# A nanobody against a Thermocrinis SCP2 domain

The binder covers a mostly helical surface of an SCP2 domain-containing protein from Thermocrinis. Leucine and isoleucine side chains form a nonpolar patch there, bordered by polar and charged residues and by a short strand that runs into a loop.

Target sequence: MLKATSEDIKIELRALAHKLEEGHREKLTKISPPILVAIELPHSFEKVLFLVGEGKIKEVHQEDISDSKIYLGYREFKRLLEKPQRILQYIASGRVRIKGDLRRVLSSLEVLSE

Starting nanobody: QVQLVESGGGLVQAGDSLRLSCAASGRTISNAIMGWFRQALGKEREFVAVIDTSLGSTYYTDSVKGRFTISRDNAKNTVYLQMNSLKPEDTAVYYCARMESGENVRLGRAADYDYWGQGTQVTVSS

Residues are numbered sequentially along each chain, without an antibody numbering scheme. Every structure and every effect on binding described here comes from computation, not experiment. Each candidate is built from, and compared with, the best design so far, called the working design.

## The binding loops against the helices

The first candidate carries G102F in CDR3 and ranks lower than the starting nanobody. Binder Gly102 makes a backbone hydrogen bond with target Gly100. The phenylalanine bonds to the backbone of target Leu102 instead, and rests against that residue and Arg103. Binder Asn31, Val50 and Met99 all lose packing, suggesting that the ring fits only at its neighbors' expense.

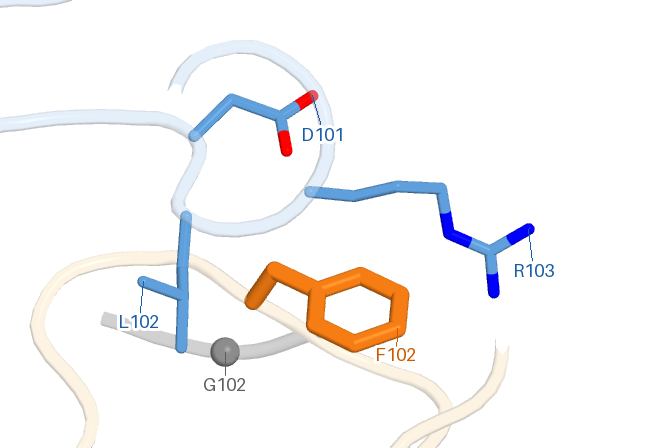
Binder mutation G102F near target Asp101, Leu102 and Arg103, with the old binder laid onto the new pose, the old side chain gray, the new one orange and target residues blue. Throughout, dashed lines are the polar contacts of just the one model drawn; the text counts only contacts that most of the models share.

With L55W in CDR2, predicted affinity is far lower. Binder Leu55 lies against target Pro84 and Glu110, and tryptophan also reaches Ile87 and Leu109. However, binder Val50, Asp52 and Ser57 each give up an interaction with target Leu88. The bulky indole probably shifts the loop, a reminder that one residue can gain contacts while the interface suffers.

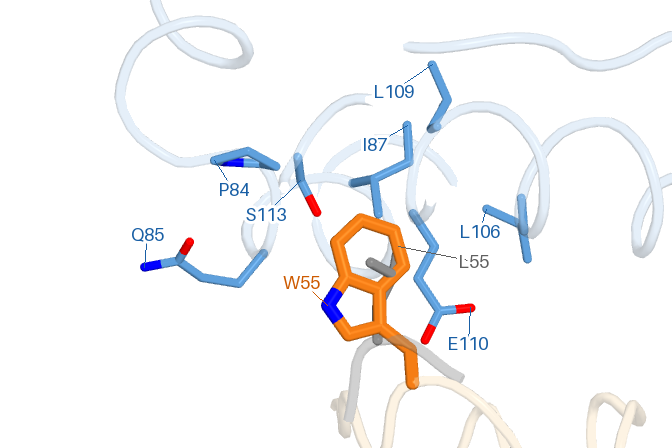
L55W with target Pro84, Ile87, Leu109, Glu110 and nearby residues.

L55Y is likewise far inferior by the score. Tyrosine keeps the leucine's partners, but binder Val50 leaves target Leu88, and the hydrogen bonds from binder Ser54 to target Glu110 and from binder Ser57 to the Leu88 backbone disappear. A rigid aromatic ring seems a poor match for this space.

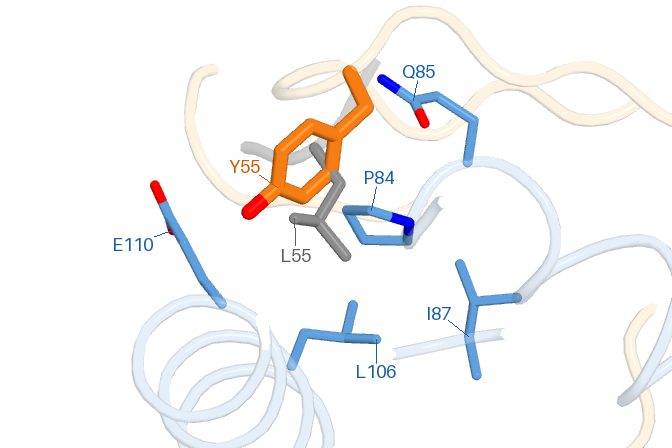
L55Y with target Pro84, Gln85, Ile87, Leu106 and Glu110.

L107I, in CDR3, ranks about level with the working design. Binder Leu107 sits against target Leu88, Ile91 and Ala92, and isoleucine retains all but Ile91. Binder Glu100 also loses a backbone hydrogen bond and Val105 some packing. Similar size and nonpolar character may explain the tolerance, but the mutation is not kept.

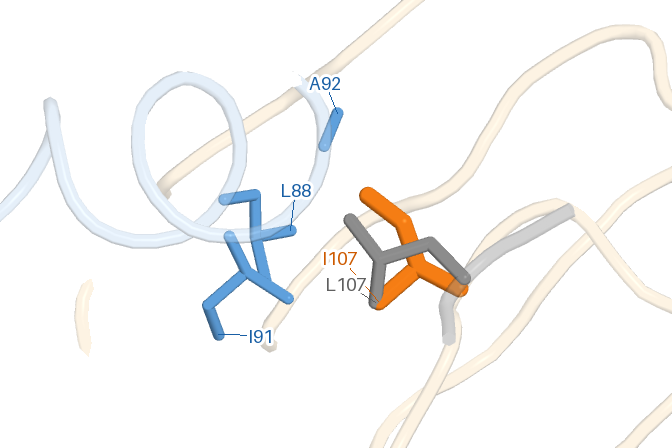
L107I with target Leu88, Ile91 and Ala92.

## CDR2 around target Leu88

The candidate with D52S in CDR2 is superior by the score and becomes the working design. Both aspartate and serine touch target Leu88, while binder Ser54 loses its hydrogen bond to target Glu110, so the contacts do not explain the gain. One possibility is that a small neutral group is easier than a carboxylate to shield from water beside a leucine.

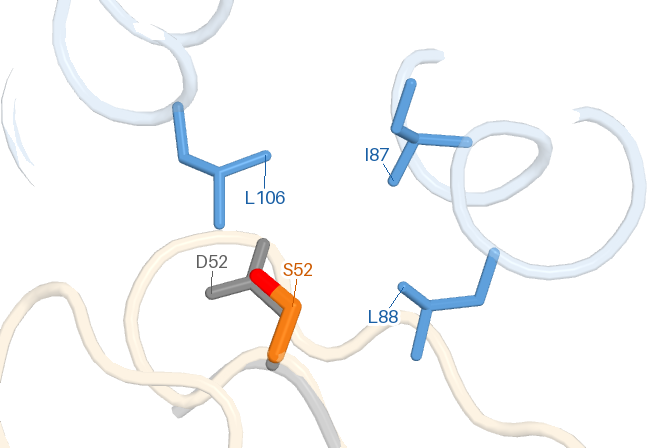
D52S with target Ile87, Leu88 and Leu106.

L55G makes the nanobody much less likely to bind, by the model. In the working design, binder Leu55 nestles among target Pro84, Ile87, Leu109 and Glu110. With glycine, no reliable pose emerges. Removing the side chain presumably empties that space and loosens the loop, so too little bulk appears as harmful as too much.

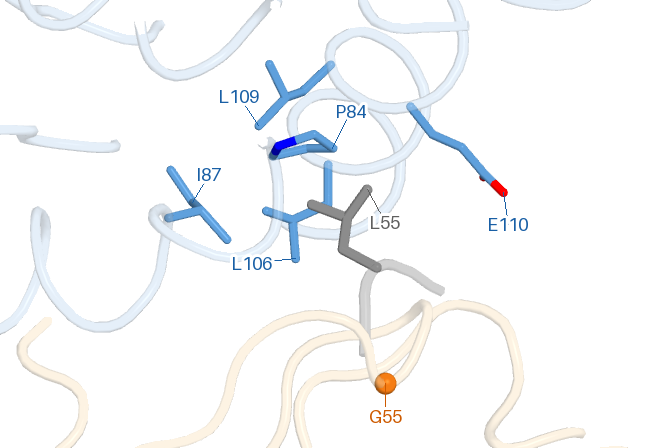
L55G, with the variant laid onto the earlier design's pose, near target Pro84, Ile87, Leu109 and Glu110.

Predicted affinity drops steeply with S57Y. Binder Ser57, also in CDR2, hydrogen-bonds to the backbone of target Gln85 and Leu88. Tyrosine spreads over target Pro84, Gln85, Ile87 and Leu88 but makes neither bond, and binder Leu55 moves from target Ile87 and Leu109 to Leu106. A short side chain can place a hydroxyl right against the helix, which a ring probably cannot do.

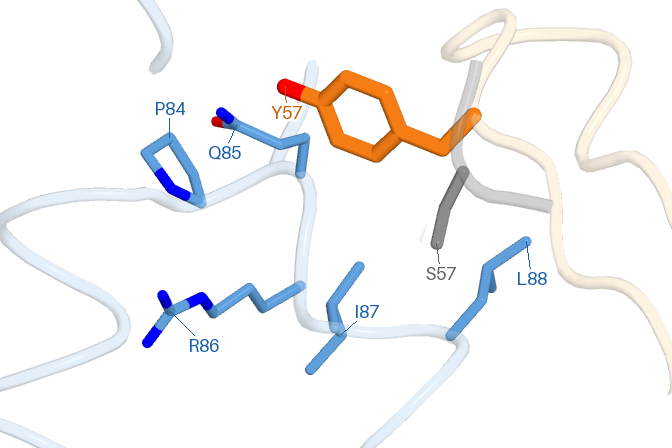
S57Y with target Pro84 through Leu88.

S57I and T58S together rank far lower. The complex cannot be modelled with confidence. Binder Thr58 only grazes target Leu88 in the working design, whereas isoleucine removes the bonding hydroxyl of Ser57. That makes position 57 the likelier cause, although the pair cannot be separated.

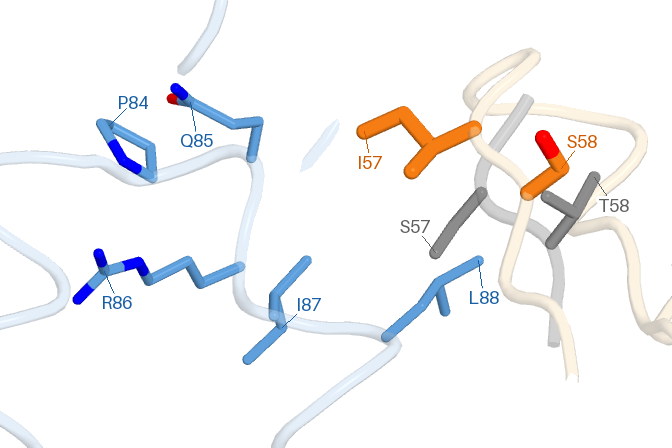
S57I and T58S with target Pro84 through Leu88.

## CDR3 and the target loop, with neighboring CDR2

M99S is far inferior to the working design by the score. Binder Met99 leans on target Leu102, which the shorter serine scarcely reaches. Binder Tyr59 and Arg106 gain contacts, but Ser57 loses its bonds to the target backbone and Leu55 leaves target Ile87. Methionine's nonpolar bulk may help seat the whole binding surface.

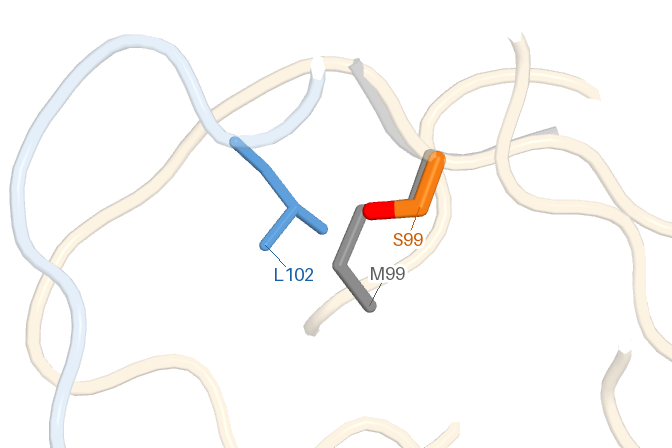
M99S with target Leu102.

For E103R, predicted affinity is lower. Binder Glu103 only brushes target Ile98 and Lys99. Arginine settles against target Gly100, but forms no salt bridge with the adjacent Asp101. Although binder Ser54 gains packing on target Glu110, binder Asn31, Ser52 and Met99 lose theirs, which may outweigh the new contacts.

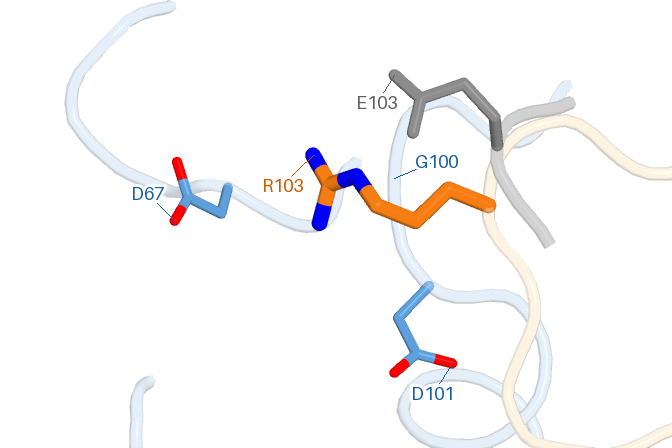
E103R with target Asp67, Gly100 and Asp101, the old binder laid onto the new pose.

The next candidate combines the reversion S52D with E103Y, and it ranks lower. The aspartate lies against target Leu88 and Leu106, and the tyrosine against target Gly100, while binder Asn31, Leu55 and Met99 each lose a contact. Returning a charge to the nonpolar patch is a plausible cost, given the D52S result, but this pair does not reveal what the tyrosine does alone.

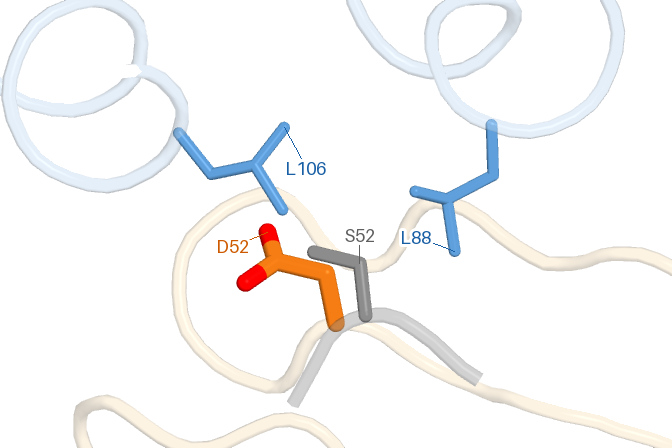
S52D with target Leu88 and Leu106.

With S54N and G102T, the nanobody is more likely to bind, by the model, and both mutations enter the working design. Binder Ser54 is barely within reach of target Glu110, whereas the longer asparagine packs against it and forms a hydrogen bond. Binder Thr102 trades glycine's bond to target Gly100 for hydrogen bonds with target Asp101 and the backbone of Leu102 and Arg103, and also rests on Arg103.

The backbones of binder Asn31 and Met99 now bond to target Arg103 too, although Met99 no longer packs against target Leu102. Threonine offers a hydroxyl and little bulk, which may suit this polar edge better than phenylalanine does. Neither mutation can be credited alone.

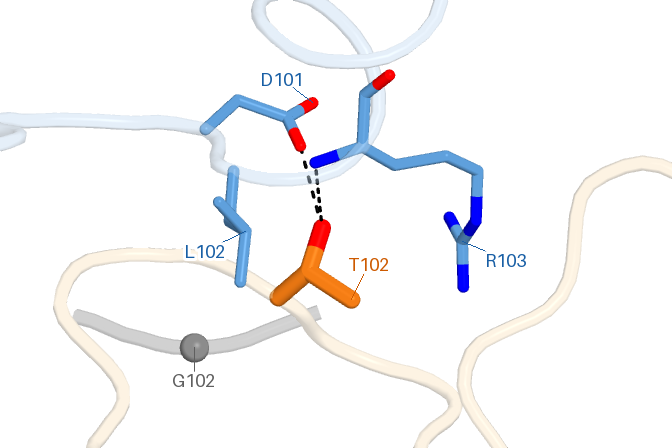
G102T with target Asp101, Leu102 and Arg103, the old binder laid onto the new pose.

Pairing S57R with E103K gives a far lower predicted affinity. No dependable pose is found. Binder Glu103 now sits on target Gly100, close to the like-charged Asp101, so lysine might seem attractive there. Arginine, however, replaces the compact serine that bonds to the target helix. Trouble at position 57 would fit the earlier candidates, though the lysine may contribute.

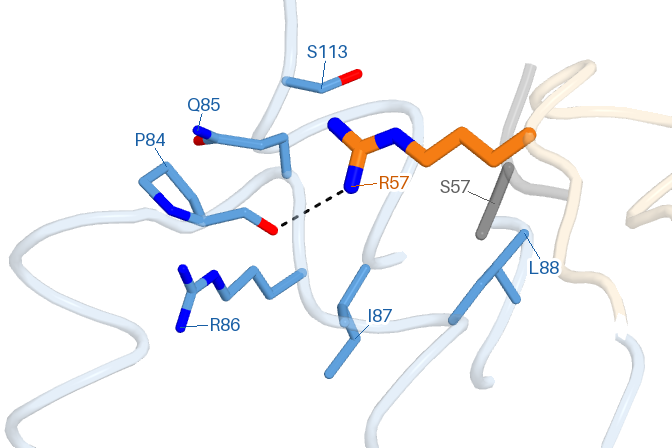
S57R with target Pro84 through Leu88 and Ser113.

On its own, E103Y ranks higher and joins the working design. The glutamate's proximity to target Asp101 is presumably repulsive, while the neutral tyrosine lies against both Gly100 and Asp101 without other contacts changing. A flat ring may suit this loop better than a charge of either sign. The earlier candidate with Tyr103 had Asp52 and lacked Asn54 and Thr102, so context may account for the difference.

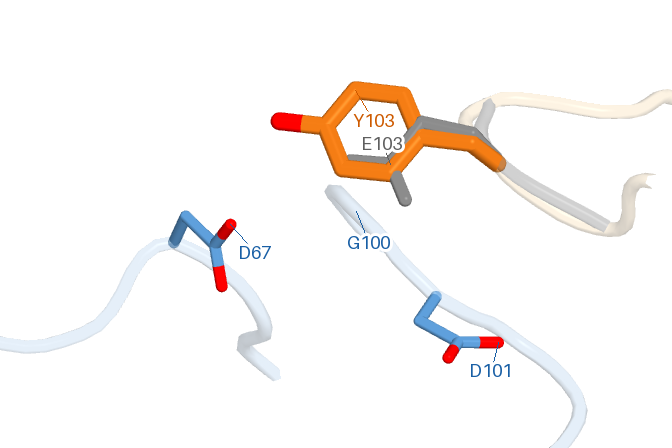
E103Y with target Asp67, Gly100 and Asp101.

## The CDR2 turn and the flanks of the interface

N54G with G56L leaves the nanobody far less likely to bind, by the model. Glycine gives up the hydrogen bond and packing of binder Asn54 against target Glu110, and the leucine, like Gly56 before it, hardly meets target Gln85. Binder Asn31 and Leu55 also lose contacts. Either the missing amide or a turn strained by the loss of Gly56 could be responsible.

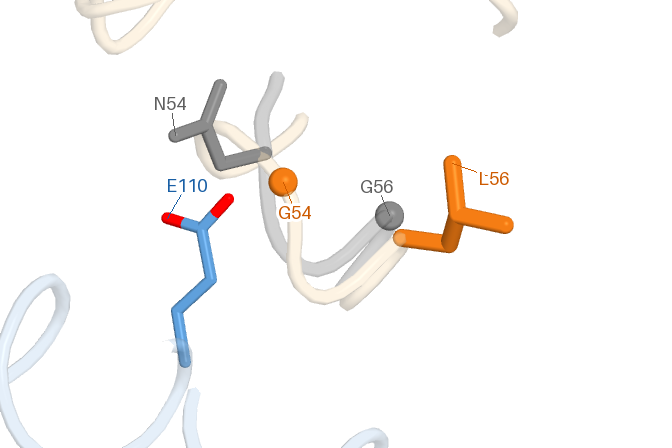
N54G and G56L with target Glu110.

D112S leaves predicted affinity essentially unchanged and is not carried forward. Neither aspartate nor serine at this CDR3 position makes a lasting contact with the target, so removing the charge probably matters little here.

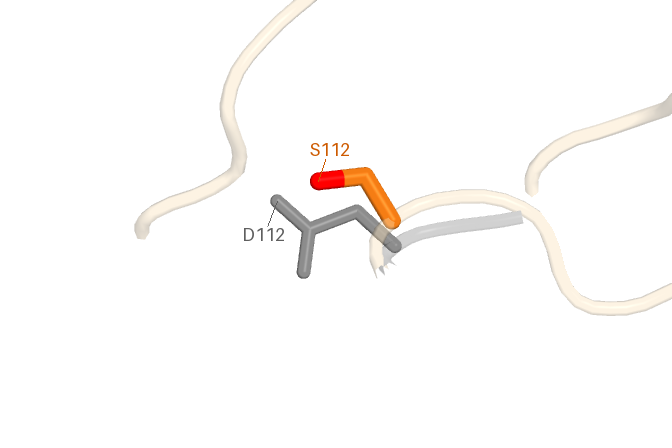
D112S, with no target residue close enough to be drawn.

By the score, L55M is inferior. Binder Leu55 now touches target Pro84, Leu106 and Glu110. Methionine adds Ile87 and Leu109, but binder Ile33 loses its hold on target Leu106. The penalty is smaller than for the rings or glycine, suggesting that a medium-sized nonpolar chain suits the site and that leucine's branched, less flexible shape fits best.

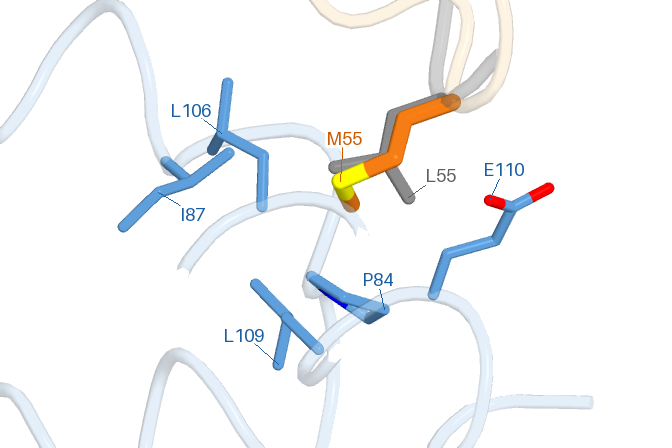
L55M with target Pro84, Ile87, Leu106, Leu109 and Glu110.

The candidate carrying Y59F and L107Y ranks far lower. Binder Phe59 keeps tyrosine's contacts with target Gln89 and Ala92 but loses Leu88. Binder Tyr107 preserves leucine's packing on target Leu88 and Ile91 and adds hydrogen bonds to the backbone of Leu88 and Ala92. Meanwhile, binder Asn31 and Met99 lose their bonds to target Arg103. The larger ring may displace the binder, though the lost hydroxyl at position 59 could also matter.

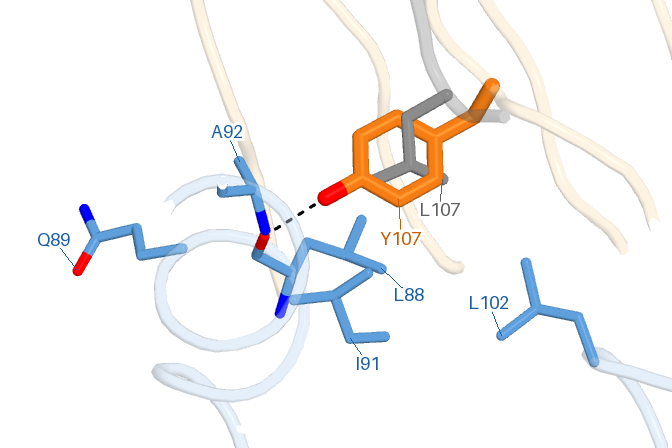
L107Y with target Leu88, Gln89, Ile91, Ala92 and Leu102.

## What the predictions favor on this target

The best design overall carries D52S, S54N, G102T and E103Y. It ranks far higher than the starting nanobody, and its interface is modelled with confidence.

Final nanobody: QVQLVESGGGLVQAGDSLRLSCAASGRTISNAIMGWFRQALGKEREFVAVISTNLGSTYYTDSVKGRFTISRDNAKNTVYLQMNSLKPEDTAVYYCARMESTYNVRLGRAADYDYWGQGTQVTVSS

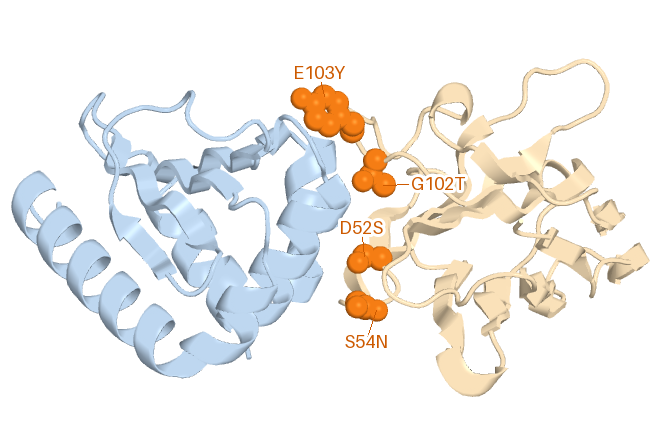
The whole final complex, with the target pale blue, the binder pale orange and side chains that differ from the start shown as orange spheres.

On the target's helices, the predictions favor closely fitted nonpolar side chains. Binder Leu55 covers target Pro84 and Leu106, binder Ile33 meets target Leu102 and Leu106, and binder Val50, Tyr59 and Leu107 gather around target Leu88. Position 107 tolerates isoleucine, while position 99 prefers methionine to serine.

Compact polar residues complete the interface. The favored design has a neutral serine at binder position 52, Ser57 bonded to the target helix backbone, and Asn54 bonded to target Glu110. Binder Asn31 and Thr102 engage target Arg103, and Tyr103 lies over the target's Gly100 and Asp101.

The predictions argue against aspartate at binder position 52, a ring or glycine at 55, larger residues at 57, phenylalanine at 102 and a charge at 103. Above all, they favor side chains that fit without disturbing their neighbors, since extra contacts at one position often come with losses elsewhere.